# Residue-level edits to a minibinder against a Methylobacterium isochorismatase hydrolase

The target was an isochorismatase hydrolase from Methylobacterium. Its binding site combined a largely hydrophobic helical surface with flanking loops that carried charged side chains.

Target sequence: MNRPINPALYRRPRSVPVLVLVDMQQEYEIAGRPLALSGIEPALRNCRRALAHARASGIQVAYVRWVGAPLFQAGSRYARWIEGFEPHGCDMIFDRDRPSCYASPAFADAMERGSPPLVMAGFAAESSCLATAVDGFHRGQDVTFLSDASASHDLEDIGAEEIHRSVSAVMRVFGDVTDTQSWIATSSPFKPMPAAPSSRHDND

Starting sequence of the 75-residue minibinder: MYTFIITQKLDYSEEEFIVRIEDETLDEAKKIAKVLAYSFGFFDALNHPDESVDVIVDLLDSDGNLVGIARYEKS

Computed backbone of the complex, before any changes:
Amino acid sequence: MNRPINPALYRRPRSVPVLVLVDMQQEYEIAGRPLALSGIEPALRNCRRALAHARASGIQVAYVRWVGAPLFQAGSRYARWIEGFEPHGCDMIFDRDRPSCYASPAFADAMERGSPPLVMAGFAAESSCLATAVDGFHRGQDVTFLSDASASHDLEDIGAEEIHRSVSAVMRVFGDVTDTQSWIATSSPFKPMPAAPSSRHDND
Amino acid sequence: MYTFIITQKLDYSEEEFIVRIEDETLDEAKKIAKVLAYSFGFFDALNHPDESVDVIVDLLDSDGNLVGIARYEKS
């Protein structure tokens, strides 16, 4: 076993999972930009499937975006949401300017309260997603990475596909890694648990 | 089993992370160490252009012997 046992994993969650969409921003999709991802199109198709599934199943959605110079300056075109990934009025939205999503205190507060299972998609796998997975593990969070709903960059002499495989292997230490279709197939429709009016406990 | 000790230093902060991975080859473990160093270092360097960034990943085998090092450095 490659990681300490997370005590939160022994509690039955009372809330639905949260789909965390990391940095669904135009900087990653526009050819020629410093962070453009050559593998983004298949990843976006899977992000769309994951988002549609969350909408249909009552799974909460949290958008986390990078805001800050130089590449994600507020108001710039490149900081804008990718078309089709604009938040709805009931979605959570968090801003930060460091790789980990937990660098947003509001995100940390929201996700640590009740510790819902987190399902993470978005960009980039080797940077913001990896940092969030590592940080989440140390905070006792249950994080599942949808590896095909993300993409990686080339780093030096290592190609993007090899980077992505290595990143995914590291993420298995800190949580679960699965593909989007498998997640959809194994996710049951969820409803938020109503306030519990009785002392009944569910221990299965 | 391989252990990765990741030390991330900026001008005003230092953090250490420890990762253990089983069922990898040494060749794959060395690639993972390089990915970790660059992943933690590159984004910080891009977004903190006025700070030094130094990320060192020590790769240890199951006996605790140092079998690899990866580093990202920007000053």

All structures and binding effects described here were computed, not measured.

The starting binder engaged the site through its second strand, where V19 and I21 lay against the target's V170, V173 and F174, and through its first helix, which stretched from the target's E162 to W66. Each trial edited the best design so far, termed the parent, and was judged against it. Edited positions always belong to the binder.

## 1. F17→E

In this model, F17→E appeared to leave the binder better at binding the target. On the second strand, phenylalanine had only grazed the target's H138, whereas glutamate rested against it and formed a hydrogen bond. A polar partner probably suited the histidine better than a loosely placed ring. The variant became the parent.

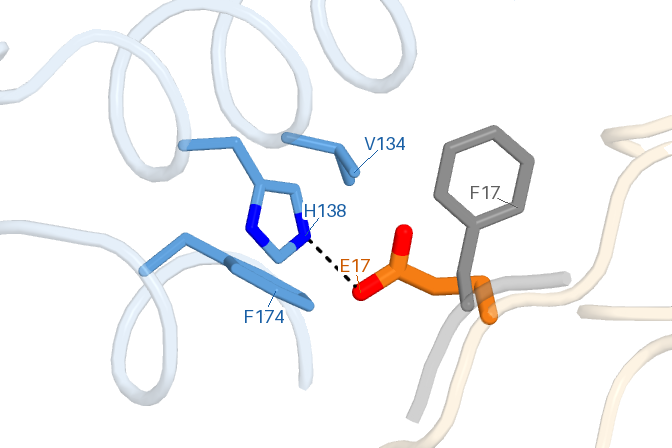
F17→E beside target V134, H138 and F174, with the old side chain gray, the new one orange and target residues blue. Dashes in these pictures mark polar contacts in a single prediction; the text goes by what most predictions agree on, which may be fewer bonds.

## 2. H48→R

Predicted binding strength for the H48→R variant seemed lower than for the parent. The loop histidine had lightly touched the target's D97, while arginine lay close to the target's R98. Repulsion between the positive charges plausibly outweighed a contact gained between binder F43 and target P99. The edit was dropped.

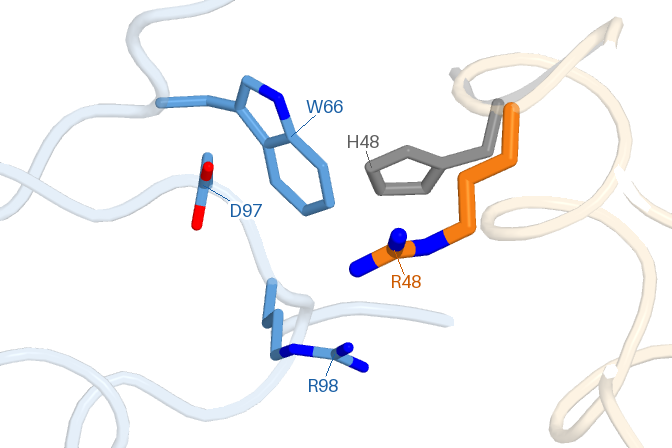
H48→R with target W66, D97 and R98.

## 3. E17→N/F43→Y/N47→F

With E17→N/F43→Y/N47→F, the resulting design was predicted to be a far looser binder than the parent. Previously, E17 had bonded to target H138, while on the first helix F43 had lain against target L35, W66 and S127, and N47 against that same tryptophan. The variant could not be placed reliably, and the loss could not be assigned to any one edit. The parent was retained.

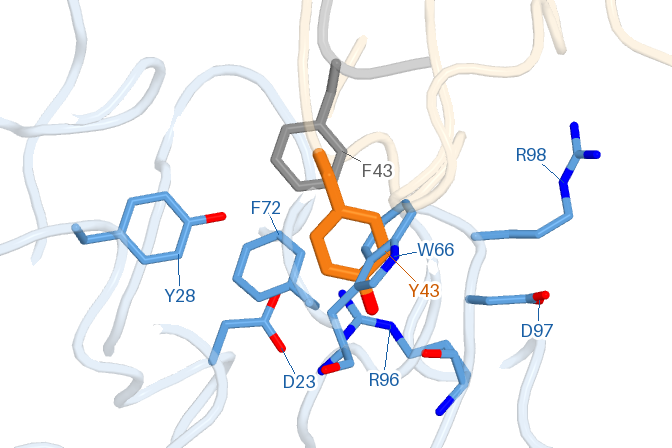
F43→Y, overlaid on the parent's pose, with target residues including Y28, W66, F72 and R98.

## 4. F43→K

Modelled affinity following F43→K turned out far lower. No dependable binding arrangement emerged, and the edit was discarded. Lysine replaced a ring that had nestled against the target's L35 and W66, so the likely cost was a charge introduced into largely nonpolar surroundings.

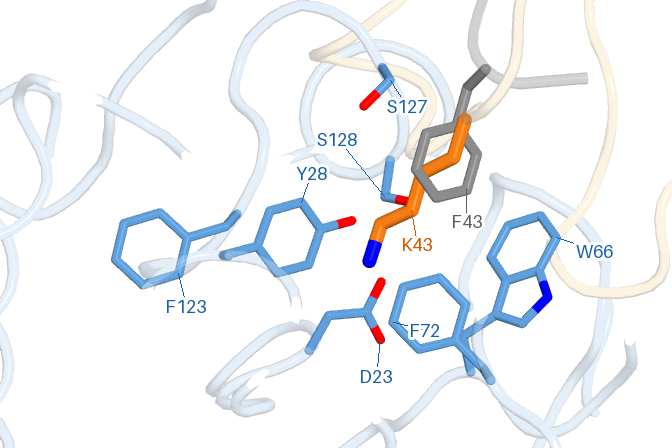
F43→K, overlaid on the parent's pose, with target residues including D23, W66, F72 and S127.

## 5. S39→R

The computation for S39→R gave much weaker binding. This first-helix serine had sat against the target's E126 and hydrogen-bonded to its backbone. The variant had no well-defined pose, perhaps because so close an approach to the main chain left no room for arginine. Serine was kept.

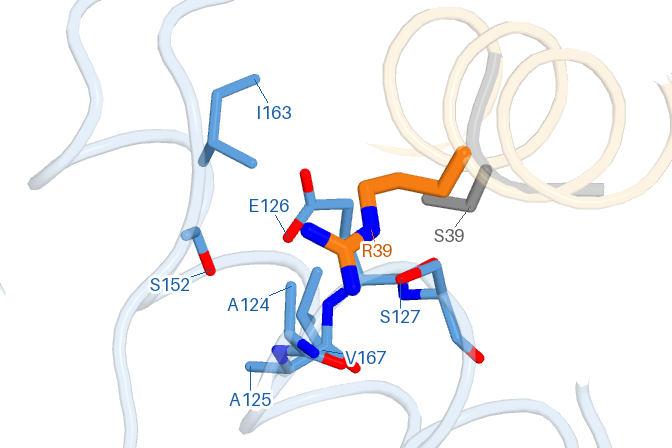
S39→R, overlaid on the parent's pose, with target residues including E126, S127, I163 and V167.

## 6. S39→V/F42→L/N47→D

As far as predicted binding went, S39→V/F42→L/N47→D was detrimental. The binder shifted, and V39 touched the target's E126 and L130 but lacked a hydroxyl for the backbone hydrogen bond. Further along the helix, L42 lost the phenylalanine's faint contacts with target L35 and H153, and D47 left target W66 to brush R98 and P99. The missing hydrogen bond may have mattered, but the three effects could not be separated. None was carried forward.

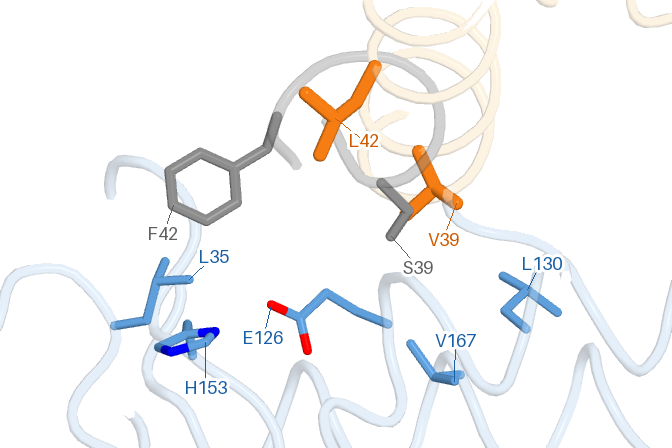
S39→V and F42→L with target L35, E126, L130, H153 and V167.

## 7. K31→R/Y38→V/N47→W

In the model, K31→R/Y38→V/N47→W appeared to leave the binder far worse at binding. On the parent's first helix, K31 had formed a salt bridge with target E162, Y38 had leaned on target L155, and N47 on target W66. The edits preserved charge but altered side-chain size and shape, which may have spoiled the fit. With no trustworthy pose the cause remained unresolved, and the parent stood.

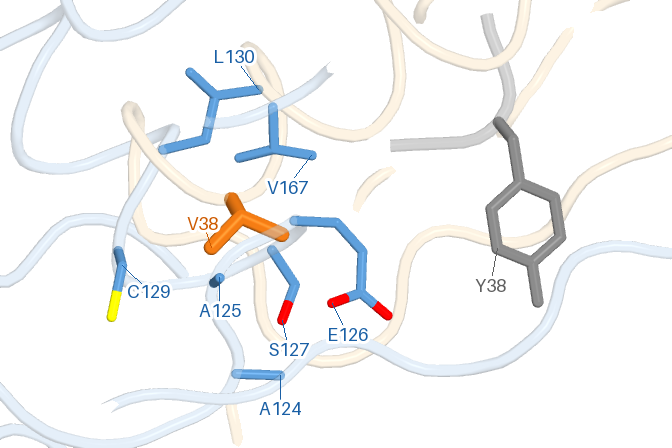
Y38→V, overlaid on the parent's pose, with target residues including E126, S127, L130 and V167.

## 8. N47→E

Computed binding strength for the N47→E variant seemed far below the parent's. Asparagine had rested against the target's W66, but with glutamate the binder found no settled position. A longer, negatively charged side chain may have been poorly accommodated beside the indole ring. The earlier variants with F, D or W here had also lost, although each contained other edits. N47 was retained.

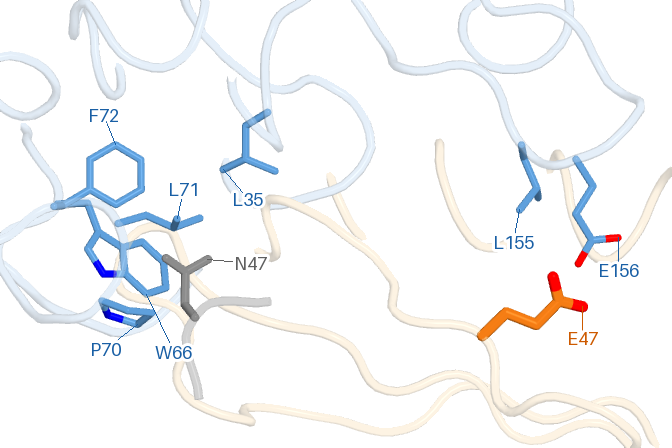
N47→E, overlaid on the parent's pose, with target residues including L35, W66, P70 and L71.

## 9. K34→A

When K34→A was evaluated, the design was predicted to bind far more loosely than the parent. The first-helix lysine had formed salt bridges with E156 and D157 in an acidic target loop. Alanine offered neither the charge nor the reach, which probably explained why no convincing complex formed. The edit was rejected.

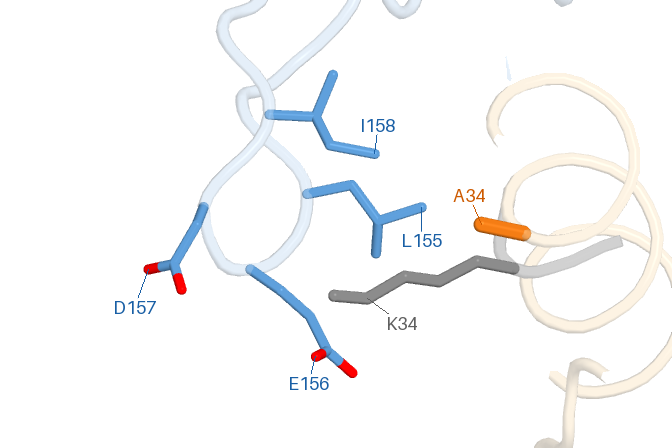
K34→A with target L155, E156, D157 and I158.

## 10. L36→F

Expected affinity after L36→F turned out much lower. Leucine on the first helix had fitted against the target's V170, whereas the variant could not be positioned with confidence. Since both residues are hydrophobic, the larger, rigid ring was more likely a problem of shape than of polarity. Leucine stayed.

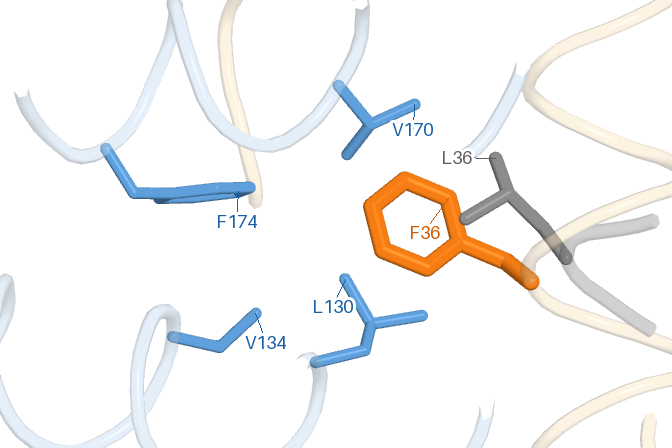
L36→F with target L130, V134, V170 and F174.

## 11. L46→F

For L46→F, the calculation gave much tighter binding. Near the end of the first helix, leucine had only skimmed the target's L35 and P70, while phenylalanine settled against its W66 and P99. Tryptophan and proline both offer good surfaces for an aromatic ring, a likely source of the gain.

The effect extended along the helix: binder F40 gained contact with target V134, and binder F42 and F43 with target P99, although K34 lost its salt bridge to target D157. This variant became the parent.

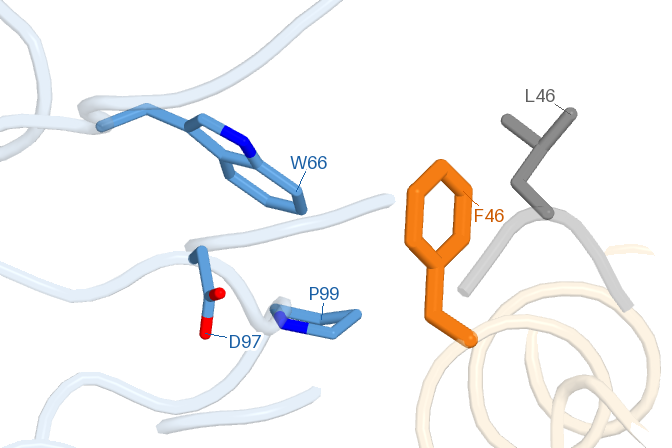
L46→F with target W66, D97 and P99, the old binder overlaid on the new pose.

## 12. Q8→M/F43→N/I69→T

For modelled binding, Q8→M/F43→N/I69→T was beneficial. Positions 8 and 69, on the first and fourth strands, made no consistent target contact before or after. F43 had by now lain against the target's P99, S127, L130 and A131, and the smaller N43 kept only A131. Meanwhile, binder K34 gained close contact with target E156, and binder S39 with target L130.

Less bulk at position 43 may have let the helix seat better, without the charge that lysine had brought there. Indirect effects of the other two edits could not be excluded, however, and all three were carried forward.

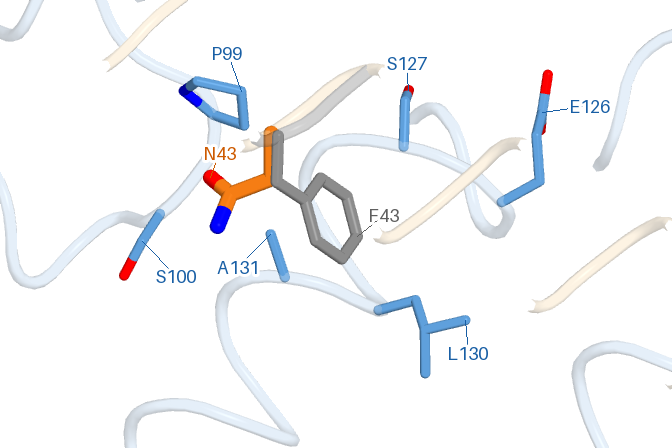
F43→N with target P99, S100, E126, S127, L130 and A131.

## 13. S39→R

Modelled on the current parent, S39→R appeared to leave the binder far worse at binding. Serine had bonded to the backbone of target E126 and touched target L130, and arginine again yielded no reliable pose. The same result in two backgrounds supported the inference that space here was limited. The parent was unchanged.

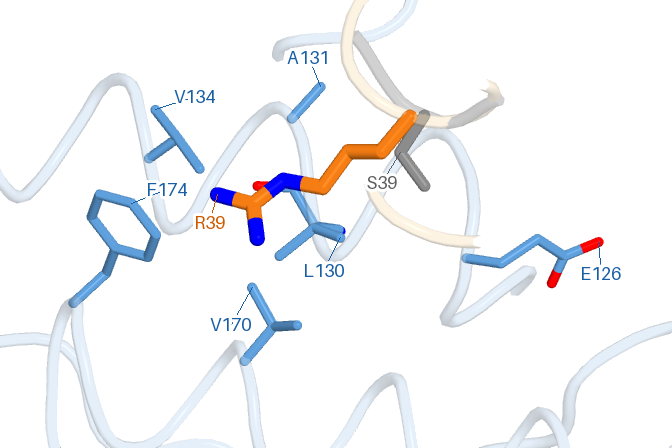
S39→R, overlaid on the parent's pose, with target residues including E126, L130, A131 and V134.

## 14. F42→Y

Predicted binding strength for the F42→Y variant seemed about level with the parent's. Both rings lay against the target's P99 and S127, suggesting that the added hydroxyl was accommodated but contributed little. The parent kept F42.

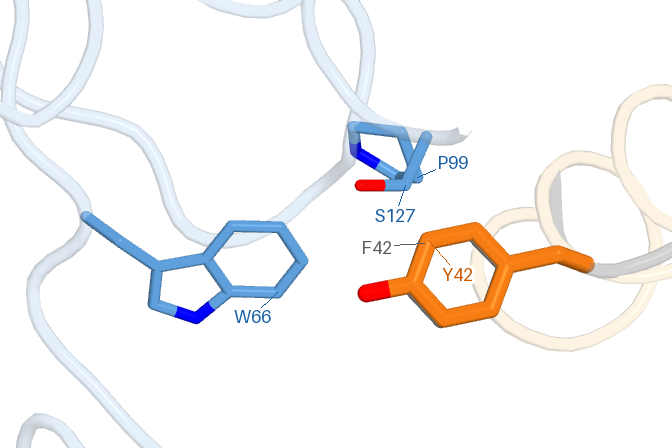
F42→Y with target W66, P99 and S127.

## 15. F40→V

Evaluation of F40→V predicted a far looser binder than the parent. Phenylalanine had reached from the first helix to the target's V134, and without it no credible pose was found. Valine may have been too short to span that gap, and its β-branched side chain is also less suited to a helix. The edit was discarded.

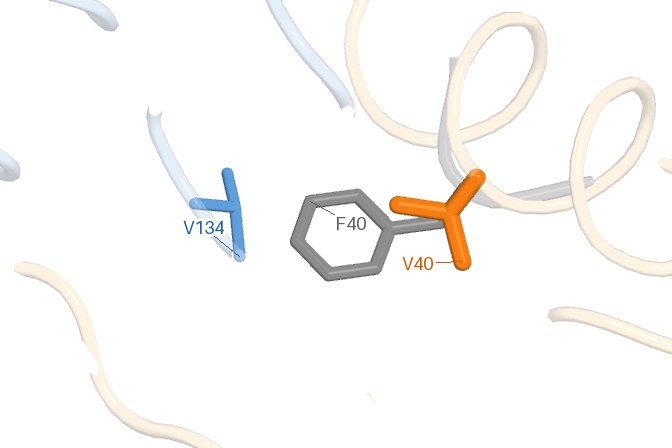
F40→V with target V134.

## 16. F42→L

Computed affinity following F42→L turned out essentially unchanged. Leucine lost the contact with target P99 and only grazed target S127. Binder K34, S39 and N43 also lost their packing against target E156, L130 and A131, respectively. The contacts did not explain why these losses cost so little, but position 42 apparently did not require a ring. The parent was retained.

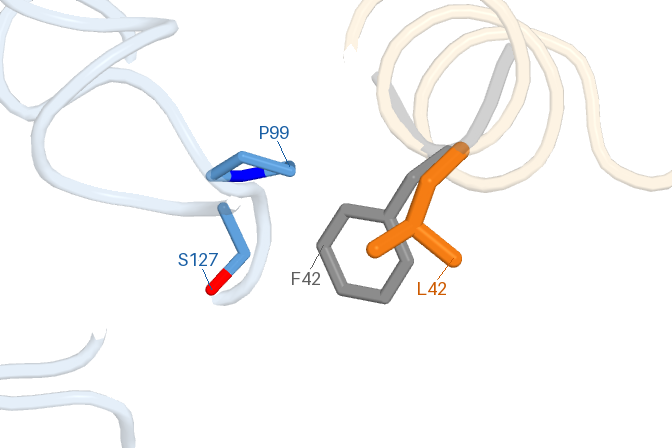
F42→L with target P99 and S127.

## 17. I21→L/Y38→K/N43→I

In terms of predicted binding, I21→L/Y38→K/N43→I was strongly detrimental. On the second strand, I21 had pressed against target V173, whereas leucine only brushed that residue, A169 and V170. K38 exchanged the tyrosine's contacts with target E126 and L155 for a salt bridge to target E156, and I43 touched target P99 as well as A131.

Binder K34 lost both its packing and its salt bridge with E156, while binder K31 moved its packing from target I158 to E162. The new lysine may have displaced K34 from its partner, although no edit was tested alone. The variant was rejected.

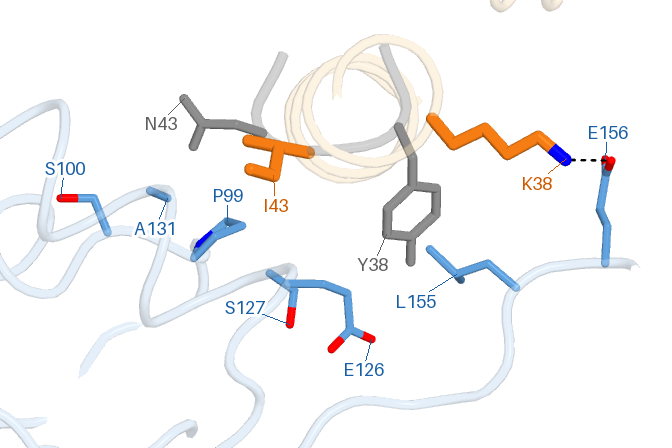
N43→I and Y38→K with target residues including P99, E126, A131, L155 and E156.

## The best design and the preferences of the site

The best design came from trial 12 and carried Q8→M/F17→E/F43→N/L46→F/I69→T. It was predicted to bind far better than the starting design, with a confidently modelled interface.

Final sequence: MYTFIITMKLDYSEEEEIVRIEDETLDEAKKIAKVLAYSFGFNDAFNHPDESVDVIVDLLDSDGNLVGTARYEKS

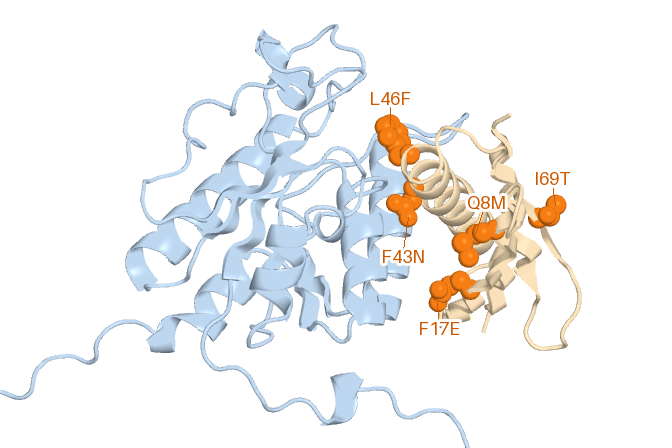
The whole final complex, with the target pale blue, the binder pale orange and side chains that differ from the start as orange spheres.

The predictions favored a first helix with well-fitted hydrophobic side chains: phenylalanine at 46 against target W66 and P99, phenylalanine at 40 against target V134, and leucine at 36 against target V170. Size had to match the position, since enlarging 46 helped while enlarging 36 or shortening 40 hurt. Binder V19, I21, I32, V35 and Y38 completed the packing, although their individual contributions were not isolated. Position 42 accepted phenylalanine, tyrosine or leucine.

Among polar positions, the predictions favored glutamate at 17 for target H138, lysine at 34 for target E156, and a small hydrogen-bonding serine at 39 for the backbone of target E126. Binder K31 supplied a further salt bridge, to target E162. Asparagine at 43 was compatible with the best interface, though it arrived with other edits. The changes to avoid, on these predictions, were removing the lysine at 34 and placing arginine at 39, lysine at 43, glutamate at 47, or a positive charge at 48 beside the target's R98.